Redesigning an antibody against a nematode dehydrogenase domain

The target is the D-isomer specific 2-hydroxyacid dehydrogenase NAD-binding domain-containing protein from Tylenchina, possibly just one domain of it: MTGNGIANSTIGILGLGRIGGTVAKLLEPFAPENIIYHNRKPKNECKYEYVSFEDLLSKSDYLIVCVDVSTINGILFDYNAFKKMKKSATFINISRGSIVNHDDLYKALSEGVIGAAGLDVTNPEPFPTDHPLFTLKNCIILPHIGSATVSTRKAMIKLSESNLINGLTGKPIIGPVL

The starting binder is an antibody Fv with heavy and light variable chains: VH: QVQLVQSGAEVKKPGSSVKVSCKASGGTISKSFVSWVRQAPGQGLEWMGWILPINGQANYAQKFQGRVIITADESSNTAYMELNSLKSEDTAVYYCAKTMLFYRGGIPRPSINILDIWGQGTMVTVSS VL: DIVLTQTPLSLPVSLGDQASISCRSSQSLLSSSGTNSLHWYLQKPGQSPKLLIYKASNRASGVPDRFSGSGSGTDFTLKISRVEAEDLGVYFCSQGYTMSSITFGAGTKLELK

Predicted starting complex, target first:
């Protein structure tokens, strides 16, 4: 992962556990301005800034979802959640697909409510191969790779390679194709 | 109607690489998957990988991971497949094919493997 | 990978015969939305494959109604009600249940006796 876009950006991590901590460490060398996180409880003696879920949504330039869904029931990310995010934000889910309403994500991306998305999700059922998310320029859906560290690196690299992360260069993410 | 036209036949030595092009006309392929499928002489069909031209994401069959690179240039409406470290076993006809795109309520719905339009095929012969 | 087993591998016929080709999958191809990710292609001699049937039973555009597909889950059948000379060639079934992999059956050669 190379690029000035992560430099001076706010990285938001939902679920700063084993996976979320690894993601935070992966991103530190790229010199983000801030790494903020939300858990059910703040971690003791953590160098990253604890914020509310609402502030995580509103402040993140890159929101990376790493929650352990074994303790979560239902949708965390619906259209209302996406509306609270920055228009230029990149949404990355490396947790499970069950916490995201993918029809709402399609709507948010196609309407420019958020800038881009990267999905590397596991699900008891495979992600539908006919989902309209595949037709969006600003969305990348990765096949499950097996390792959260590898999946995180692949998602970030793929988004950078496709120019979906214009924020990495300090430019706004281009919404739906004009 | 979309047509796919592939680059011409090639004769290669073992250890070299080949890059086959697949140019679309009569419509865009940007929202469809484009797959590469090969067929050795007298053999069946073997999927190599696909690309989604709109965002450049590719996925490869495990057998070819590390030897194949599939790319697309959306502006020229062209997909490419490069196969490295060629062996005599790679002698085959290489096809590109695009998937069918459905619409429901004005929303495009892709398919990953309903290959409705195929290129004419490119013979690649690997011999010393 | 999901394995597709076609039977028979060779099917000799006379013109006008009914033909039936089987494709069996090592696991179910039925999605949670109720569609089967199983498709049929014909490859005539010297030609590229051509889509015949998609999602188990839907004829592709321009495919005559003498072709029909049926089945669900793991067992699928392609039938030709009256074989014509233009139907000769190799028939392949194919699956794409996940975005990770596409596989093909070994093929069934439909040929004259």
């Amino acid at each position: 992962m190379t690029g000035n876009g992560i430099a001076n950006s706010t990285i938001g991590i939902l679920g700063l556990g084993r996976i979320g901590g690894t993601v935070a460490k992966l991103l530190e060398p790229f010199a983000p301005e801030n790494i903020i996180y939300h858990n059910r409880k703040p971690k003791n003696e953590c160098k990253y800034e604890y914020v509310s879920f609402e502030d995580l949504l509103s402040k993140s330039d890159y929101l990376i979802v790493c929650v352990d869904v074994s303790t979560i029931n239902g949708i965390l990310f619906d259209y209302n959640a996406f509306k609270k995010m920055k228009k230029s934000a990149t949404f990355i889910n490396i947790s499970r697909g069950s916490i995201v309403n993918h029809d709402d994500l399609y709507k948010a991306l196609s309407e420019g409510v958020i800038g881009a998305a990267g999905l590397d999700v596991t699900n008891p059922e495979p992600f539908p191969t006919d989902h309209p998310l595949f037709t969006l320029k600003n969305c990348i859906i990765l096949p499950h790779i097996g390792s959260a560290t590898v999946s995180t690196r692949k998602a970030m690299i793929k988004l950078s390679e496709s120019n979906l992360i214009n924020g990495l260069t300090g430019k706004p993410i281009i919404g739906p194709v004009l | 109607q979309v047509q796919l036209v592939q680059s011409g036949a090639e004769v290669k030595k073992p250890g070299s690489s080949v890059k086959v092009s697949c140019k679309a006309s009569g419509g865009t392929i940007s929202k469809s998957f484009v797959s590469w499928v090969r067929q050795a002489p007298g053999q069946g069909l073997e999927w190599m990988g696909w690309i989604l031209p709109i965002n450049g994401q590719a996925n490869y069959a495990q057998k070819f991971q590390g030897r194949v690179i599939i790319t697309a240039d959306e502006s020229s409406n062209t997909a490419y497949m490069e196969l490295n470290s060629l062996k005599s076993e790679d002698t085959a006809v290489y096809y590109c094919a695009k998937t069918m795109l459905f619409y429901r309520g004005g929303i495009p719905r892709p398919s990953i493997n309903i290959l409705d339009i195929w290129g004419q095929g490119t013979m690649v012969t690997v011999s010393s | 990978d999901i394995v597709l087993t076609q039977t028979p591998l060779s099917l000799p016929v006379s013109l006008g015969d009914q033909a039936s080709i089987s494709c069996r999958s090592s696991q179910s191809l039925l999605s949670s939305s109720g569609t089967n990710s199983l498709h049929w292609y014909l490859q005539k001699p010297g030609q590229s494959p051509k889509l015949l049937i998609y999602k188990a039973s839907n004829r592709a555009s321009g495919v005559p109604d003498r072709f029909s597909g049926s089945g669900s889950g793991t067992d699928f059948t392609l039938k030709i009600s009256r074989v014509e000379a233009e139907d000769l060639g190799v028939y392949f079934c194919s699956q794409g249940y996940t975005m990770s992999s596409i596989t093909f059956g070994a093929g069934t050669k439909l040929e004259l006796k």

The site runs mainly from target residue P124 to I145. Loops flank a helical patch containing P132, F134 and T135 and a strand from C139 to I141, with Y106 on another helix. Antibody residues are labelled heavy or light and numbered sequentially along each chain, and unlabelled residues belong to the target. All structures and binding effects here are predicted by computer, not measured in a laboratory. Each trial modifies the current lead, initially the starting design, and is compared with it.

Trial 1, light G96R/T98Q, underperforms badly in silico. In the lead's CDR-L3, light G96 just grazes T129 and light T98 rests on P126. The variant cannot be placed reliably on the target, so its contacts are unknown. Both replacements are longer and may crowd this loop. The edits are dropped.

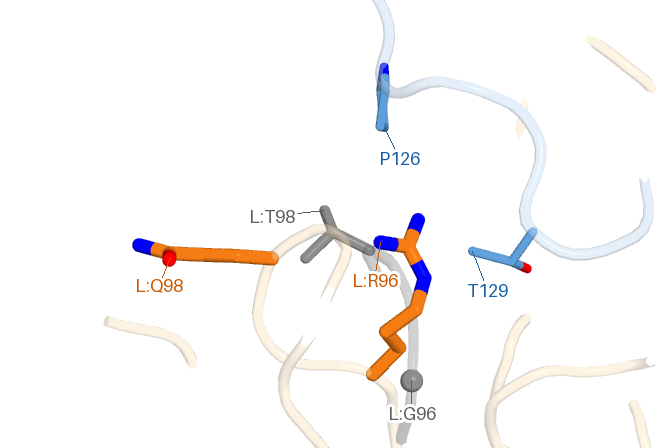
Light G96R/T98Q laid onto the earlier design's pose near P126 and T129, with old side chains gray, new ones orange and target residues blue. These views use one predicted model apiece and draw its polar contacts as dashes; the description keeps to bonds found in a majority of the models.

Trial 2 combines heavy I54H/N55W with light M99Y, for a large predicted loss. In CDR-H2, heavy I54 lies against T135, L136 and K137, while heavy N55 touches I140 and hydrogen-bonds to the C139 backbone. Light M99 reaches F134, I141, L142 and P143. No dependable pose emerges. Tryptophan probably cannot reproduce the compact asparagine's bond, but any of these edits could be responsible.

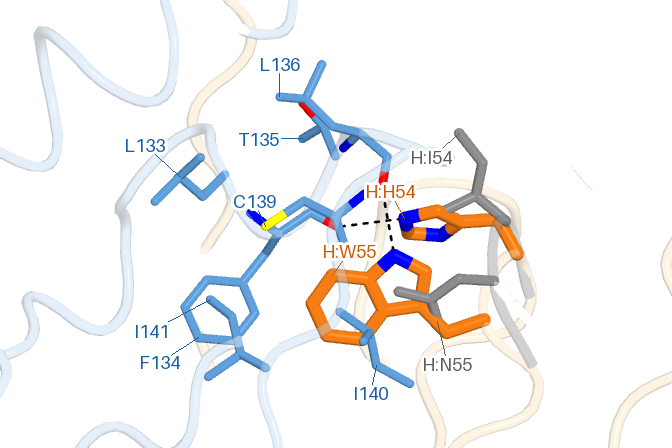
Heavy I54H/N55W beside target residues L133 to L136 and C139 to I141.

In trial 3, heavy F33P/L52F/N59E is expected to hurt severely. Heavy F33 and heavy L52 both meet F134 in the lead, and heavy N59 brushes P143. The modelled complex is too uncertain to read. Proline removes an aromatic ring and restricts the CDR-H1 backbone, which is one possible cause.

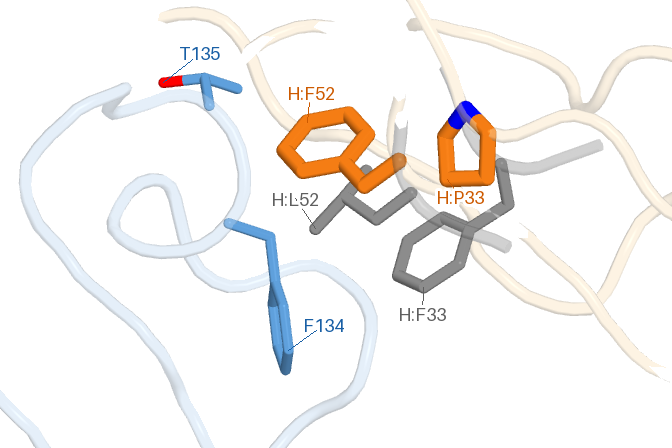
Heavy F33P/L52F near target F134 and T135.

Trial 4, heavy P110I with light Y97G, is predicted to be very harmful. Heavy P110, in CDR-H3, nestles against D130, H131, F134 and T135, and light Y97 covers P126. The variant has no trustworthy pose. Isoleucine is hydrophobic but lacks proline's backbone constraint, and glycine leaves no side chain to cover P126.

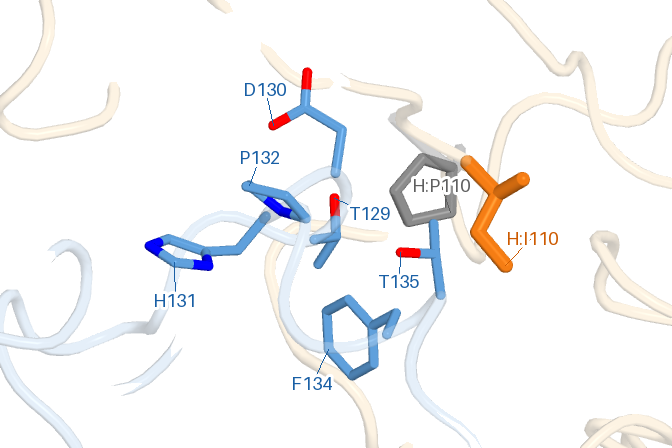
Heavy P110I beside target T129 to P132, F134 and T135.

Heavy K31R/P110N, trial 5, brings a large predicted loss. Heavy K31 touches T135 in the lead, and arginine keeps its charge, while asparagine puts a flexible, polar residue in place of the proline ring. With no reliable pose, the two effects cannot be separated.

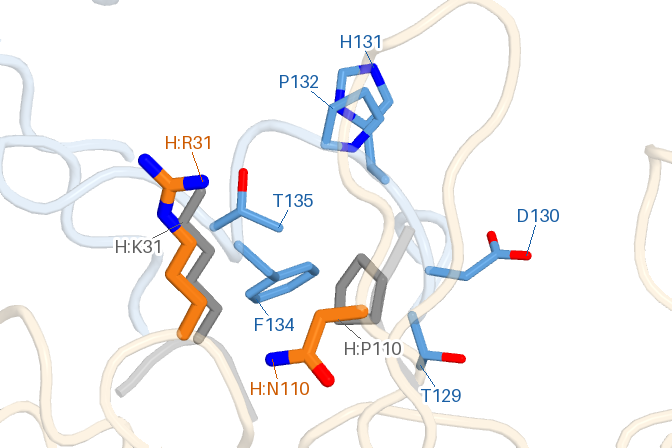
Heavy K31R/P110N near target T129 to P132, F134 and T135.

Trial 6 pairs heavy P110H with light Y97S and underperforms by a wide margin in silico. Its placement is also uncertain. Histidine has a ring, but one that does not hold the backbone as proline's does, and serine offers P126 far less surface than tyrosine.

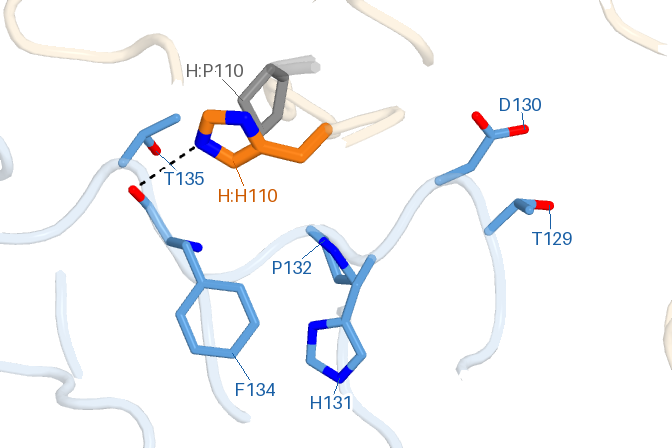
Heavy P110H beside target T129 to P132, F134 and T135.

For trial 7, heavy P110Y with light M99Y, the prediction is again a large loss. Both edits put tyrosine at positions that contact F134, and no credible pose results. Hydrophobic, polar and aromatic replacements for heavy P110 have now all accompanied losses. This suggests that proline's shape matters, although it has never been changed alone. The starting design remains the current lead.

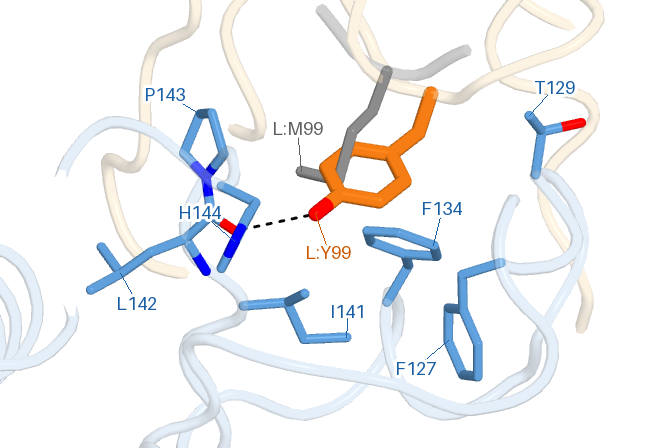
Light M99Y among target F127, T129, F134 and I141 to H144.

Trial 8, heavy R109T/S111R/I112Y, is expected to hurt greatly. In the lead, heavy R109 leans on P132, heavy S111 skims T129 and heavy I112 sits against T129. The variant's contacts cannot be established. Two larger side chains beside T129 might disturb the fit of CDR-H3.

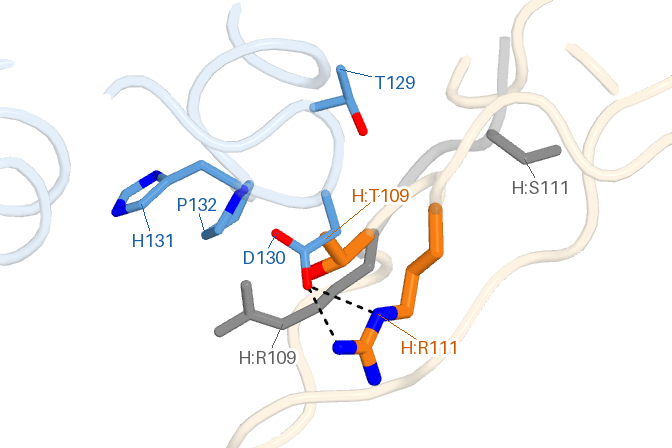
Heavy R109T/S111R near target T129 to P132.

Trial 9, heavy R109Y with light S100D, outperforms the current lead in silico. Tyrosine at heavy 109 keeps arginine's contact with P132. Light S100 only brushes P143, whereas aspartate settles against it. The firmer contact may explain the improvement, though neither edit is tested alone. Both are carried forward.

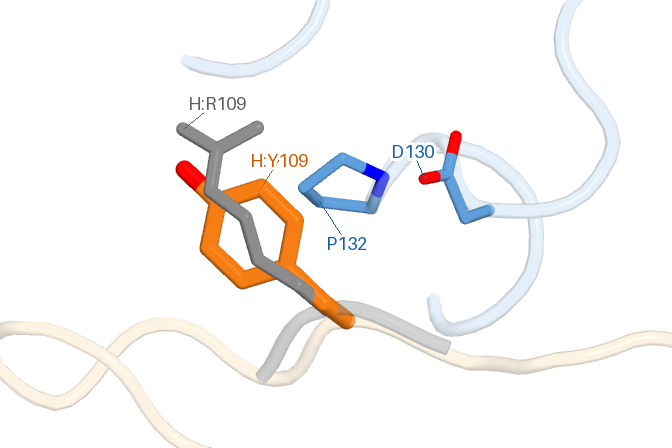
Heavy R109Y beside target D130 and P132.

In trial 10, heavy K31V with light S32H is predicted to be strongly harmful. Heavy V31 still touches T135, but light H32, in CDR-L1, gives up serine's hydrogen bond to E125 and lies against P126 instead. The pose shifts, bringing heavy F33 onto I141 and heavy Q57 onto I141 and I173. Heavy E74 loses a salt bridge to K137, heavy N55 leaves I140, and heavy P110 leaves D130. The new packing apparently fails to make up for what is lost.

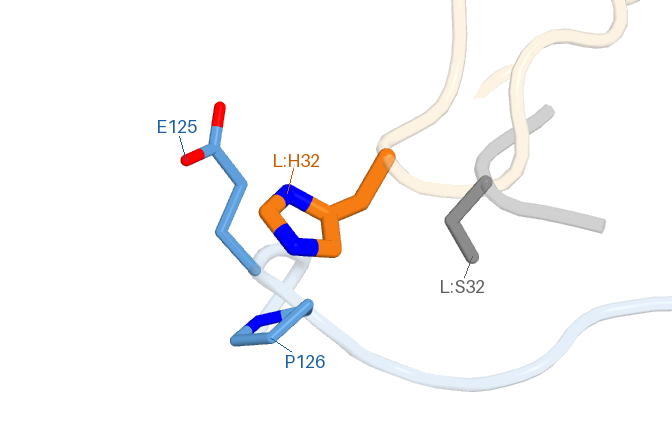
Light S32H beside target E125 and P126.

Trial 11, heavy F33I/L52R, is predicted to be harmless but no improvement. Heavy I33 loses phenylalanine's contact with F134. Heavy R52 still touches F134 and adds hydrogen bonds to the backbones of F134, L136 and C139, as arginine's long, donor-rich side chain allows. Elsewhere, heavy N55 bonds to the K137 backbone, heavy I112 pairs backbones with T129, and light K55 forms a salt bridge with D130. However, heavy N55 leaves I140, heavy E74 leaves K137, and heavy P110 leaves F134. Gains and losses seem to cancel, and the current lead stays.

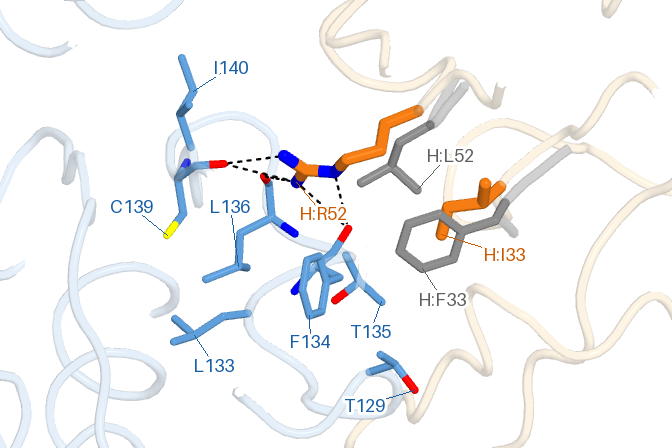
Heavy F33I/L52R near target T129, L133 to L136, C139 and I140.

Heavy K31R/I54L/N59S, trial 12, gives a large predicted loss. In the current lead, heavy K31 meets T135, heavy I54 meets T135 and K137, and heavy N59 grazes P143. The substitutions are chemically mild, yet the variant has no dependable pose, and the contacts do not explain why.

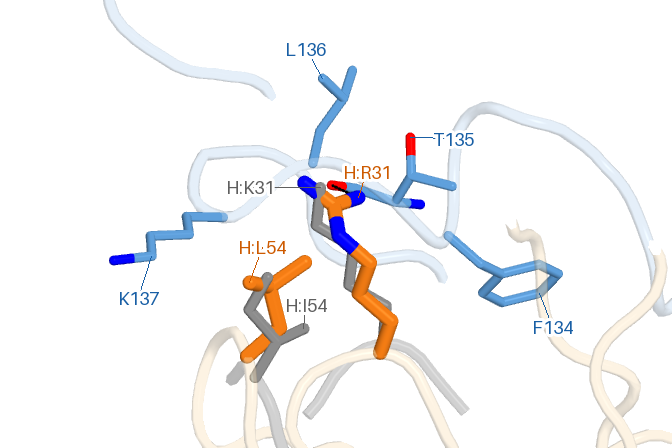
Heavy K31R/I54L near target F134 to K137.

Trial 13 joins heavy I112T to light M99W/S101T and yields a predicted gain. Light W99 keeps methionine's contacts with F134, I141, L142 and P143 and also reaches T129. Its broad ring plausibly suits this largely hydrophobic surface. Tyrosine here accompanied losses, but always alongside other suspect edits. Heavy T112 stays against T129, adds F134 and makes a backbone-to-backbone hydrogen bond with T129, a bond that isoleucine also made in trial 11. Light 101 has no steady contact before or after.

Elsewhere, light D100 bonds to the H144 backbone and light K55 forms a salt bridge with D130, while heavy L52, heavy N55 and light T98 loosen from F134, I140 and P126, respectively. Credit cannot be divided among the edits, and all three enter the current lead.

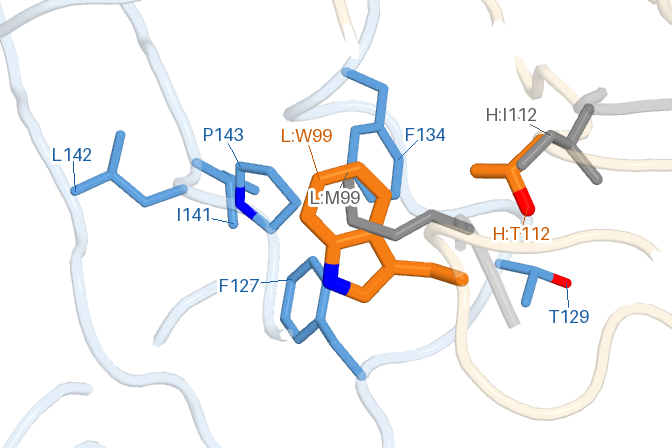
Light M99W and heavy I112T among target F127, T129, F134 and I141 to P143.

Trial 14, heavy L52I/Y109R, is predicted to be helpful. Heavy 52 only grazes F134 with either side chain. The restored heavy R109 gives up tyrosine's contact with P132 and brushes D130, while heavy P110 moves against P132 and heavy I54 leaves L136. These small changes do not clearly explain the gain, but they suggest that tyrosine at heavy 109 is dispensable. Both edits are kept.

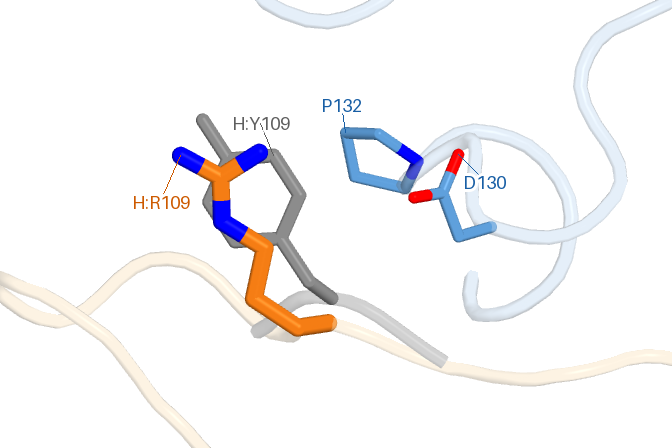
Heavy Y109R beside target D130 and P132.

Trial 15, heavy I54V with light D100P, underperforms sharply in silico. Heavy V54 keeps the K137 contact and adds T135. Light P100 loses both of aspartate's interactions, the contact with P143 and the hydrogen bond to the H144 backbone. Heavy N59 also leaves P143, and heavy P110 trades P132 for F134. The weakened hold around P143 is the likelier cause, though the valine may contribute. The edits are dropped.

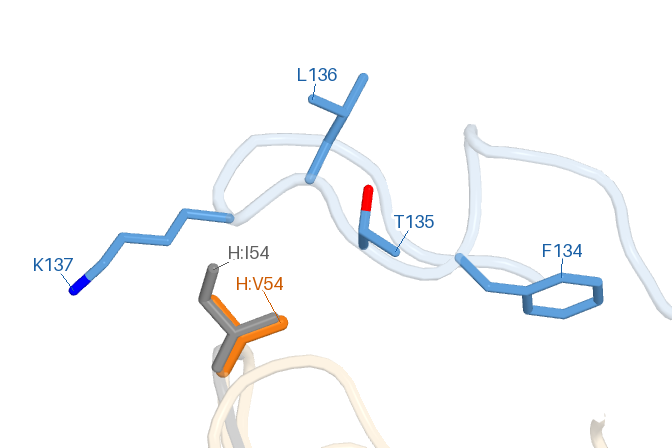
Heavy I54V near target F134 to K137.

The best design overall comes from trial 14. It carries heavy L52I/I112T and light M99W/S100D/S101T, far outperforms the start in silico, and has a confidently predicted interface. Its sequence is: VH: QVQLVQSGAEVKKPGSSVKVSCKASGGTISKSFVSWVRQAPGQGLEWMGWIIPINGQANYAQKFQGRVIITADESSNTAYMELNSLKSEDTAVYYCAKTMLFYRGGIPRPSTNILDIWGQGTMVTVSS VL: DIVLTQTPLSLPVSLGDQASISCRSSQSLLSSSGTNSLHWYLQKPGQSPKLLIYKASNRASGVPDRFSGSGSGTDFTLKISRVEAEDLGVYFCSQGYTWDTITFGAGTKLELK

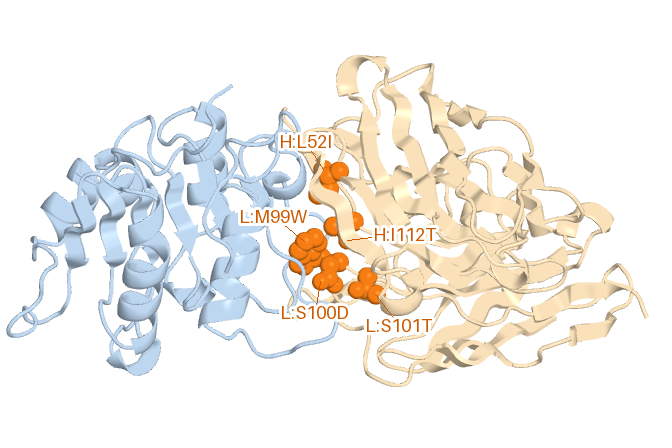
The whole final complex, with the target pale blue, the binder pale orange and side chains that differ from the start as orange spheres.

The predictions favor a binder that covers the hydrophobic surface of F134, I141, L142 and P143 and hydrogen-bonds to the backbone around it. Tryptophan at light 99 spans that surface, while heavy F33 and the small heavy T112 also meet F134. Aspartate at light 100, asparagine at heavy 55 and glutamine at heavy 57 supply polar partners for the backbones of H144, C139 and I141, respectively. Proline is favored at heavy 110 against the D130 to T135 stretch, with heavy I107 and P108 providing nonpolar contact nearby, and tyrosine at light 97 covers P126.

Heavy 52 and 109 appear more tolerant, and extra hydrogen bonds bring no predicted gain when other contacts are lost. The predictions argue against replacing heavy P110, shrinking light Y97, putting proline at light 100 or adding bulk at heavy 111 and 112. Even mild changes at heavy K31 and I54 accompany predicted losses. Because every trial combines edits, these preferences remain inferences about the individual positions.